Side-chain swaps in a minibinder against a bacterial VOC family protein

A loop phenylalanine, accompanied by two tryptophans on strands, distinguished the binding site on the target, a bacterial VOC family protein. All structures were computed models, and all binding outcomes were predicted from them rather than measured.

Target sequence: MLGGAQPVAFLAITDVERAKAFYGDVLGLRLISDDPFALVFDLAGVSLRLQKLREFLPHSFTSLGWQVDDATAVIVALRARGVEFERYGFIEQDADGLWTAPGGTRVAWFKDPDGNLLSLTQHAAG

Starting binder: SKKRREEEARQHKALVRLARRFFAFVKREAKRRGKKPSEVFEENFAYYLSIANHFIVALTREEFAAIRRSVLN

Predicted structure:
Amino acid sequence: MLGGAQPVAFLAITDVERAKAFYGDVLGLRLISDDPFALVFDLAGVSLRLQKLREFLPHSFTSLGWQVDDATAVIVALRARGVEFERYGFIEQDADGLWTAPGGTRVAWFKDPDGNLLSLTQHAAG
Amino acid sequence: SKKRREEEARQHKALVRLARRFFAFVKREAKRRGKKPSEVFEENFAYYLSIANHFIVALTREEFAAIRRSVLN
């Protein structure tokens, strides 16, 4: 019966003020709360809980992604705010860091300050 | 259907090329950093998988291993 339930997303962070600056000021998410265990941001109506850990080794897979209508415009805006997009030596990425998947989906990757891998995805039709 | 099979074949070729580029990258980075290819592979395999997940086909374990041998040896 979880299909109708409100989900919660979880990531780990190690520095509260750094994460506030990144998720709030850089990404533009609204801070909901700052309790002893987590920062909570509004993620388009989903709660994003950034768990406060002393130490954290991030996974190398994408932990959170956004579907966007215009990936280039978002990349330009985020780079103006200091975000560096990941470049991988085994795929062809344009000057903005966009890789075009089979079928036309466009994807770019970046990291938060703790190394959590994030992504932008623009589908071919939109 | 015939269209689906043709798209799968096209994407399979692209996926083989991606895997070859991945192992070429592993080889170059291992040499540049003075590390074992296996170490660089483990550091980057999840990135490879994050990209490969955008394909509608997958390589078999045998195909992947054959590509690894072809590029790293």

In the starting complex, Phe22 and Phe25 of binder helix 1 lay against that phenylalanine, target Phe90, as did Tyr48 and Ile51 of helix 2. Ile51 also reached the target's Trp99 and Trp109. Each variant was made from the best design so far, the incumbent, and compared with it.

With E43N, the predicted hold of the binder on the target was essentially unchanged. Glu43 in helix 2 had no stable partner, and asparagine only grazed target Ser60, suggesting a peripheral position. The starting design remained the incumbent.

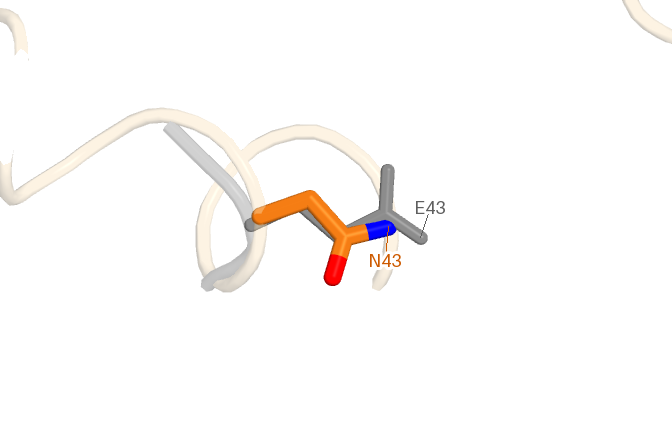
E43N, with the old side chain gray and the new one orange; target residues, otherwise blue, were too distant to be drawn. Here and below, any dashes link polar atoms that lie close in one sampled model; the text follows the consensus of the predictions, so the two can differ.

For R21Y+F25S+A46T, modelled binding got far worse. In the incumbent, Arg21 formed a salt bridge with target Glu92, Phe25 covered Gly89 and Phe90, and Ala46 met Ser60 and Phe61. The variant could not be placed reliably. Losing a charge pair and an aromatic contact may have mattered, but no swap could be blamed individually.

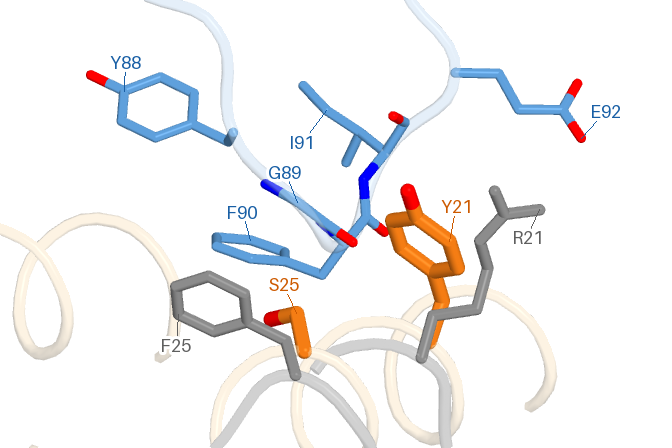
R21Y and F25S laid onto the earlier pose, beside target residues Tyr88 through Glu92.

After A46G, the complex was expected to form far more readily. Ala46 in helix 2 had rested on target Ser60 and Phe61, whereas glycine made a backbone hydrogen bond to Ser60. Removing the methyl group probably let the helix approach this loop more closely. The variant became the incumbent.

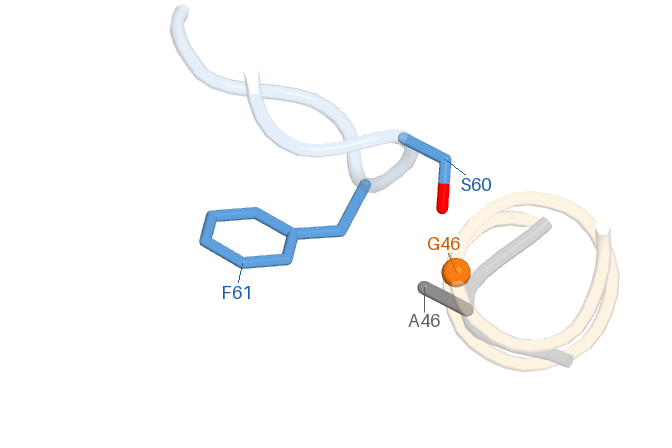
A46G beside target Ser60 and Phe61.

On introducing R21Y+E43K+I51E, computed binding went down steeply, and no dependable pose emerged. In the incumbent, Arg21 now leaned on target Phe90, Glu43 skimmed Ser60, and Ile51 sat among Phe90, Ile91, Trp99 and Trp109. Burying a carboxylate in that nonpolar cluster would plausibly be costly, although the other swaps may have contributed.

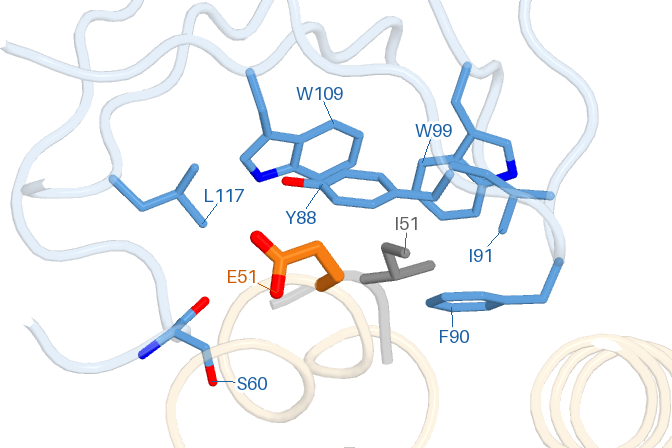
I51E laid onto the earlier pose, with target residues including Phe90, Ile91, Trp99 and Trp109.

According to the prediction, F55W bound the target worse than the incumbent. Either ring at this binder loop position contacted target Trp99 and Pro102, and the variant even added packing of binder Tyr48 on Phe90 and binder His54 on Ala101. The contacts did not explain the decline, and Phe55 stayed.

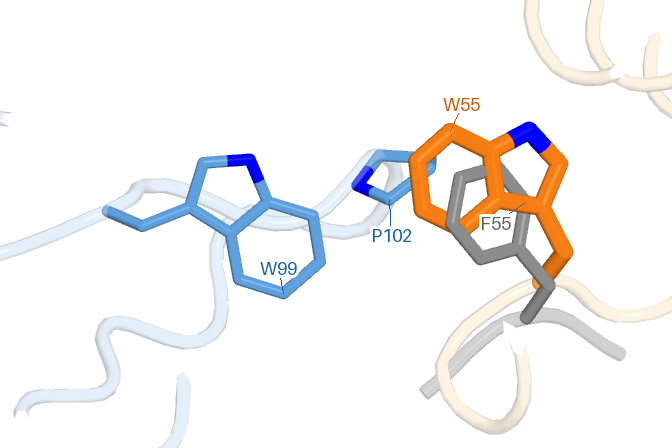
F55W beside target Trp99 and Pro102.

With E43D, the binder's modelled hold loosened. Aspartate kept both the charge and the marginal contact with target Ser60. Its lower helix propensity was a possible cause, but asparagine, also a poor helix former, had been tolerated in the starting design, so the reason remained uncertain.

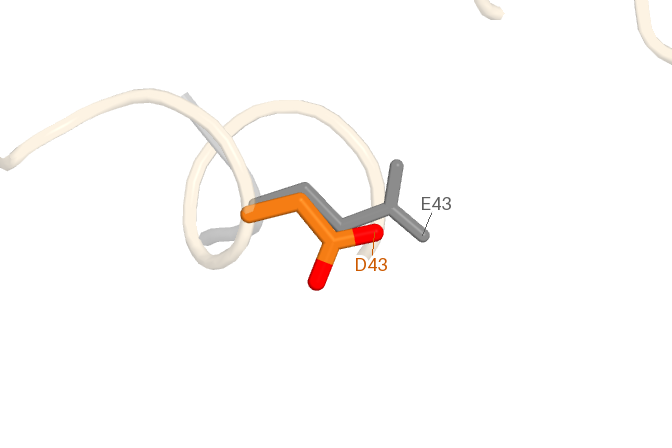
E43D, with no target residue near enough to be drawn.

In the case of I51S, predicted binding got worse. Ile51 had spanned target Phe90, Ile91, Trp99 and Trp109, but serine reached only Trp99. Binder Tyr47 gained contact with Phe90, and binder Ser50 with Trp109, apparently without compensating. A small polar side chain probably left the hydrophobic cluster underfilled.

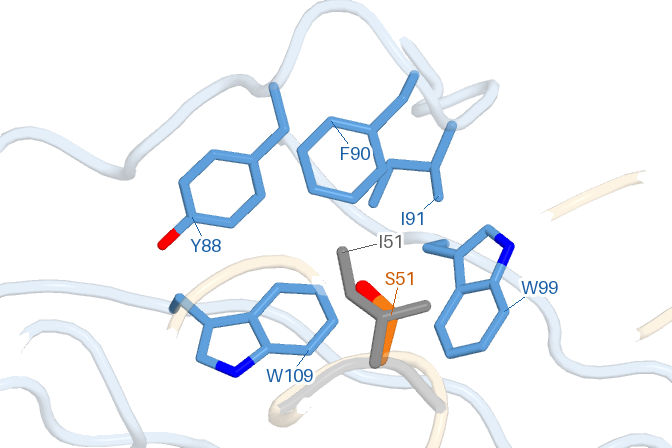
I51S among target Tyr88, Phe90, Ile91, Trp99 and Trp109.

When helix 2 underwent Y47R+Y48F+I51V, the complex was predicted to form more readily. Tyr47 had touched target Ser60, Tyr88 and Leu117 and hydrogen-bonded to Lys111. Arg47 lay along Tyr88 and Phe90 and made a backbone-to-backbone hydrogen bond with Ser60, although its positive charge sat near that of Lys111. Phe48 settled against Phe90, which Tyr48 had only brushed, and Val51 kept all of the isoleucine's partners. Binder Arg21 lost its contact with Phe90. Helix 2 may have seated more snugly, but this variant could not apportion the credit. All three swaps were carried forward.

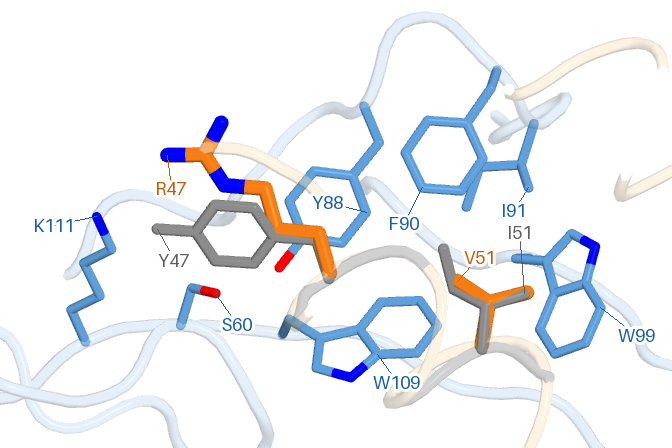
I51V and Y47R with target residues including Ser60, Tyr88, Phe90, Trp109 and Lys111.

Following F22V, computed binding went down. Valine at this helix 1 position still touched target Phe90, but presumably offered less surface than a phenyl ring, and its branching may have suited the helix less well. Phe22 was retained.

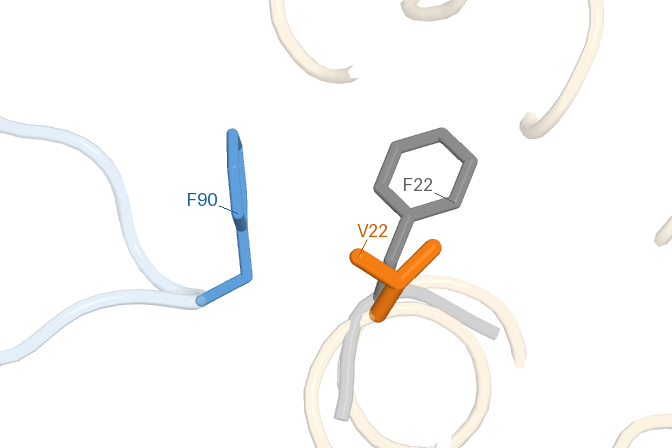
F22V beside target Phe90.

The F48Y variant was predicted to bind about as well as the incumbent. Both rings rested on target Phe90, so the hydroxyl seemed immaterial here, and Y48F alone was unlikely to account for the earlier gain. The incumbent kept Phe48.

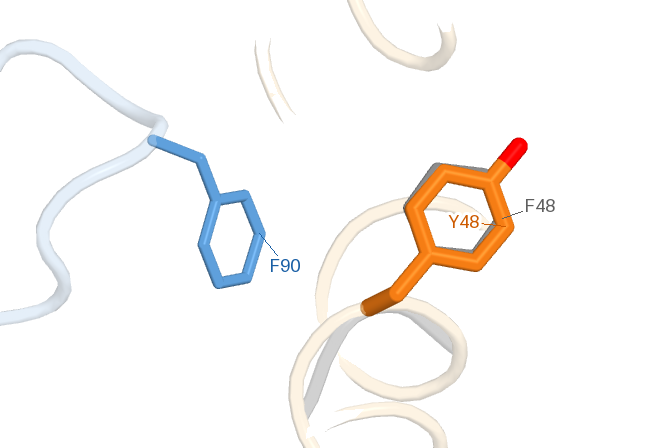
F48Y beside target Phe90.

With R47Y, the computed hold was much the same. Tyrosine gave up the backbone hydrogen bond with target Ser60 but contacted Ser60, Tyr88, Phe90 and Leu117, and replaced the like-charge encounter at Lys111 with a hydrogen bond. These effects may have cancelled, and Arg47 stayed. The two neutral reversions pointed to Val51 as a source of the earlier gain, although I51V was not tested alone.

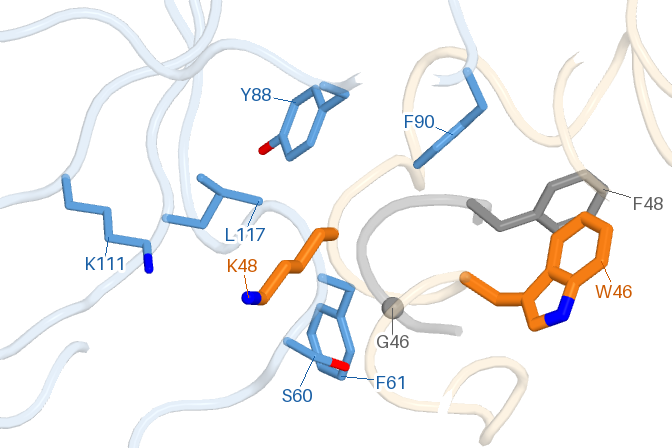
R47Y among target Ser60, Tyr88, Phe90, Lys111 and Leu117.

For L18W+G46W+F48K, predicted binding got far worse, and the model found no trustworthy arrangement. Binder Leu18 had lain at the edge of target Phe90 and Ile91, Gly46 had bonded to Ser60, and Phe48 had covered Phe90. Crowding of the Ser60 loop by tryptophan and a charge beside Phe90 were plausible causes that could not be separated.

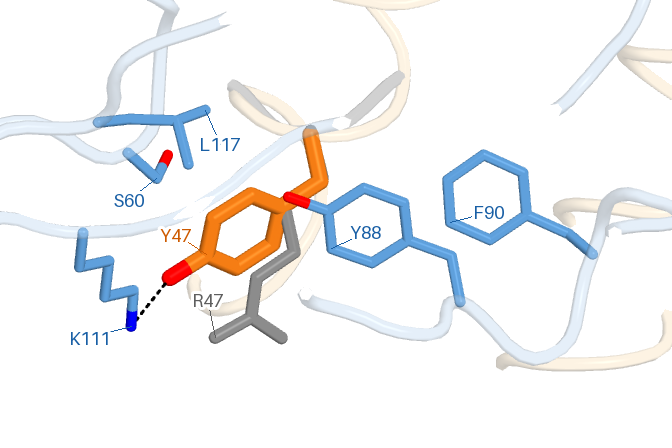
G46W and F48K with target residues including Ser60, Phe61 and Phe90.

After S50V+V51L+F55V, the complex was expected to form far less readily, and its geometry was unresolved. Ser50 in helix 2 had touched target Trp109 and hydrogen-bonded to Thr62, including its backbone, and valine lacked the hydroxyl for such bonds. Leu51 may also have fitted the hydrophobic cluster poorly, while Val55 offered less surface for target Trp99 and Pro102. The share of each was unknown.

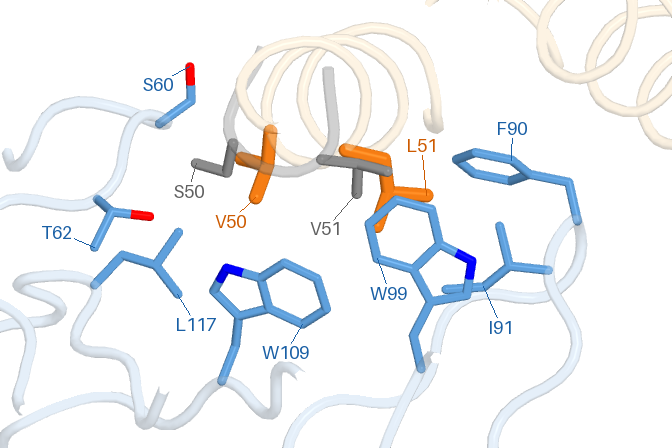
V51L and S50V with target residues including Thr62, Phe90, Trp99 and Trp109.

On introducing R10E, modelled binding stayed about level. Arg10 in helix 1 had only skimmed target Pro102 and Gly103, and glutamate made no lasting contact. The position probably lay too far out for charge reversal to matter, and the swap was not kept.

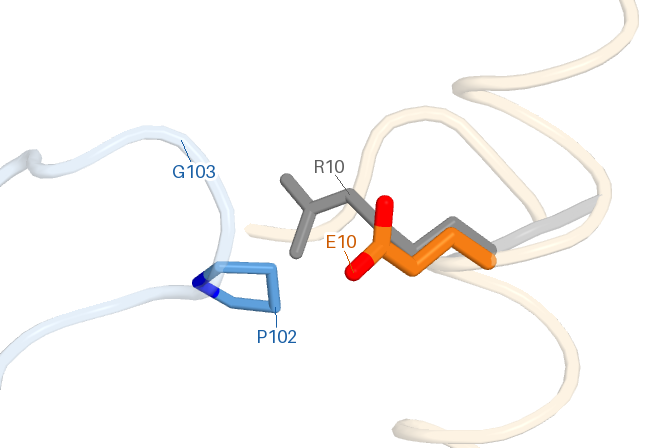
R10E near target Pro102 and Gly103.

According to the prediction, G46N bound worse than the incumbent. Asparagine pressed against target Ser60 and hydrogen-bonded to it, in place of the bond from the glycine backbone. Together with the alanine result, this suggested that close approach of the main chain mattered more than simply having a bond to Ser60.

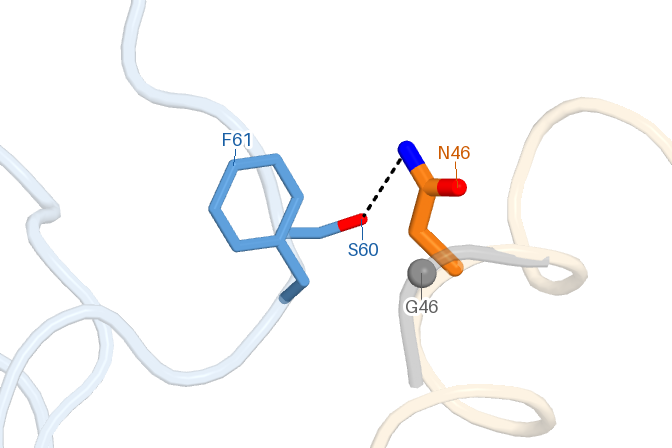
G46N beside target Ser60 and Phe61.

With S50Y, the predicted hold loosened greatly. Tyrosine lay on target Val107 and Trp109 but forfeited the hydrogen bonds to Thr62. Binder Gly46 lost its bond to Ser60, and Val51 left Phe90. New contacts of binder His54 with target Ala101 and Thr105, and separation of binder Arg47 from Lys111, did not compensate. The bulky ring probably levered helix 2 out of position.

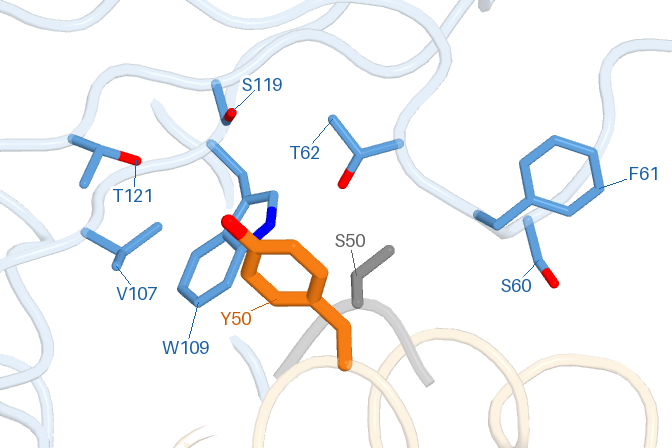
S50Y with target residues including Ser60, Thr62, Val107 and Trp109.

As for F22W, computed binding got worse. Tryptophan maintained the contact with target Phe90, but binder Phe48 lost its own, suggesting that the larger ring disturbed the shared packing. Phenylalanine thus outranked both a smaller and a larger residue here.

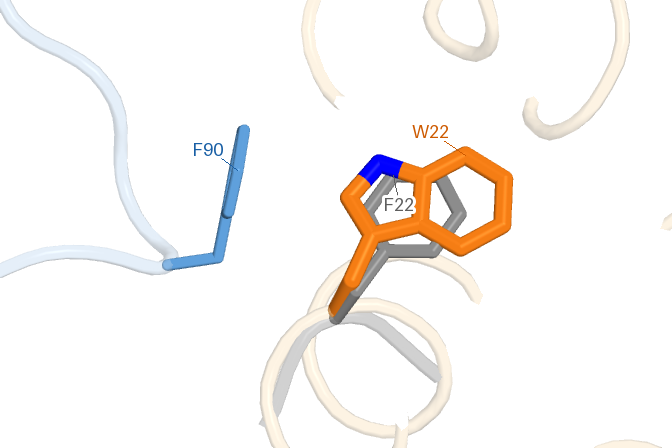
F22W beside target Phe90.

When the binder underwent R28L, the complex was expected to form about as readily as before. Arg28 in helix 1 had made only glancing contact with target Gly89, and leucine found no consistent partner, so little seemed to be at stake. The incumbent stood.

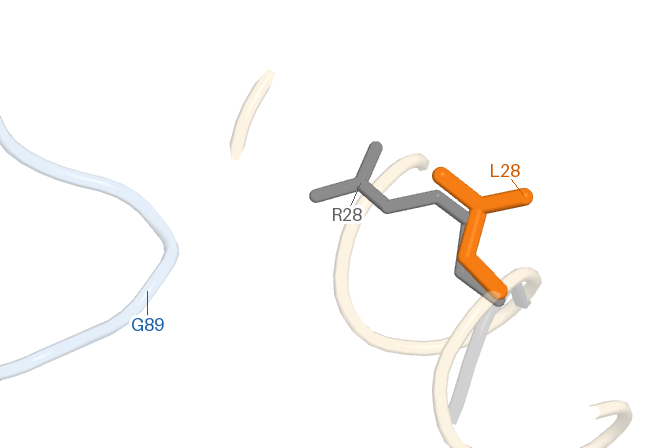
R28L near target Gly89.

Following Q11F+L18V+F22Y, all in helix 1, predicted binding went down sharply. Phe11 extended the glutamine's contact with target Pro102 to Gly103, Val18 remained marginal to Phe90 and Ile91, and Tyr22 stayed on Phe90, now joined by binder Arg21. These contacts did not account for the loss, and no swap was isolated.

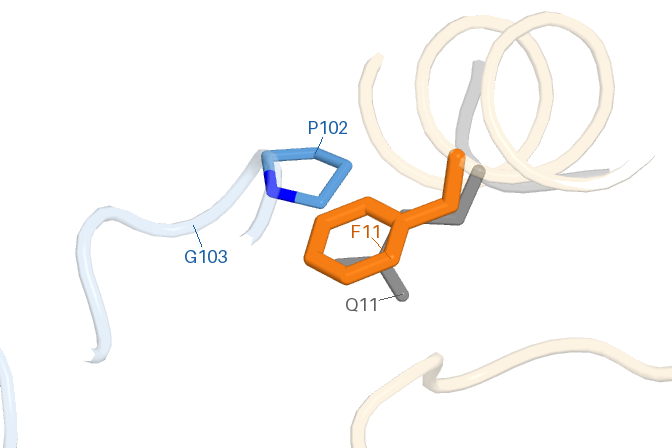
Q11F beside target Pro102 and Gly103.

The best design overall carried A46G+Y47R+Y48F+I51V. It had a confidently modelled interface and was predicted to bind far better than the start.

Final binder: SKKRREEEARQHKALVRLARRFFAFVKREAKRRGKKPSEVFEENFGRFLSVANHFIVALTREEFAAIRRSVLN

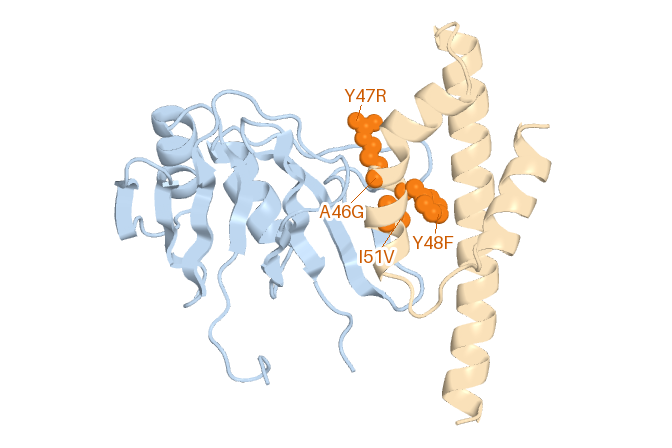
The whole final complex, with the target pale blue, the binder pale orange and side chains differing from the start as orange spheres.

Taken together, the predictions favored small residues where helix 2 met the target's Ser60 to Thr62 loop: glycine at binder position 46 for a backbone hydrogen bond, and serine at 50 for bonding to Thr62. Position 51 called for a compact hydrophobic side chain, valine in the best design, among target Phe90, Ile91, Trp99 and Trp109. Target Phe90 was best surrounded by aromatic rings, with phenylalanine at binder positions 22 and 25 and either phenylalanine or tyrosine at 48, while 47 accepted arginine or tyrosine. Binder His54 and Phe55 completed the cover over target Trp99, and Gln11 met Pro102.

The predictions disfavored a side chain at binder position 46, bulk at 50, polarity at 51, valine or tryptophan at 22, tryptophan at 55 and aspartate at 43. Swaps at the outlying positions 10 and 28 made little difference, and extra contacts from larger rings did not by themselves improve predicted binding.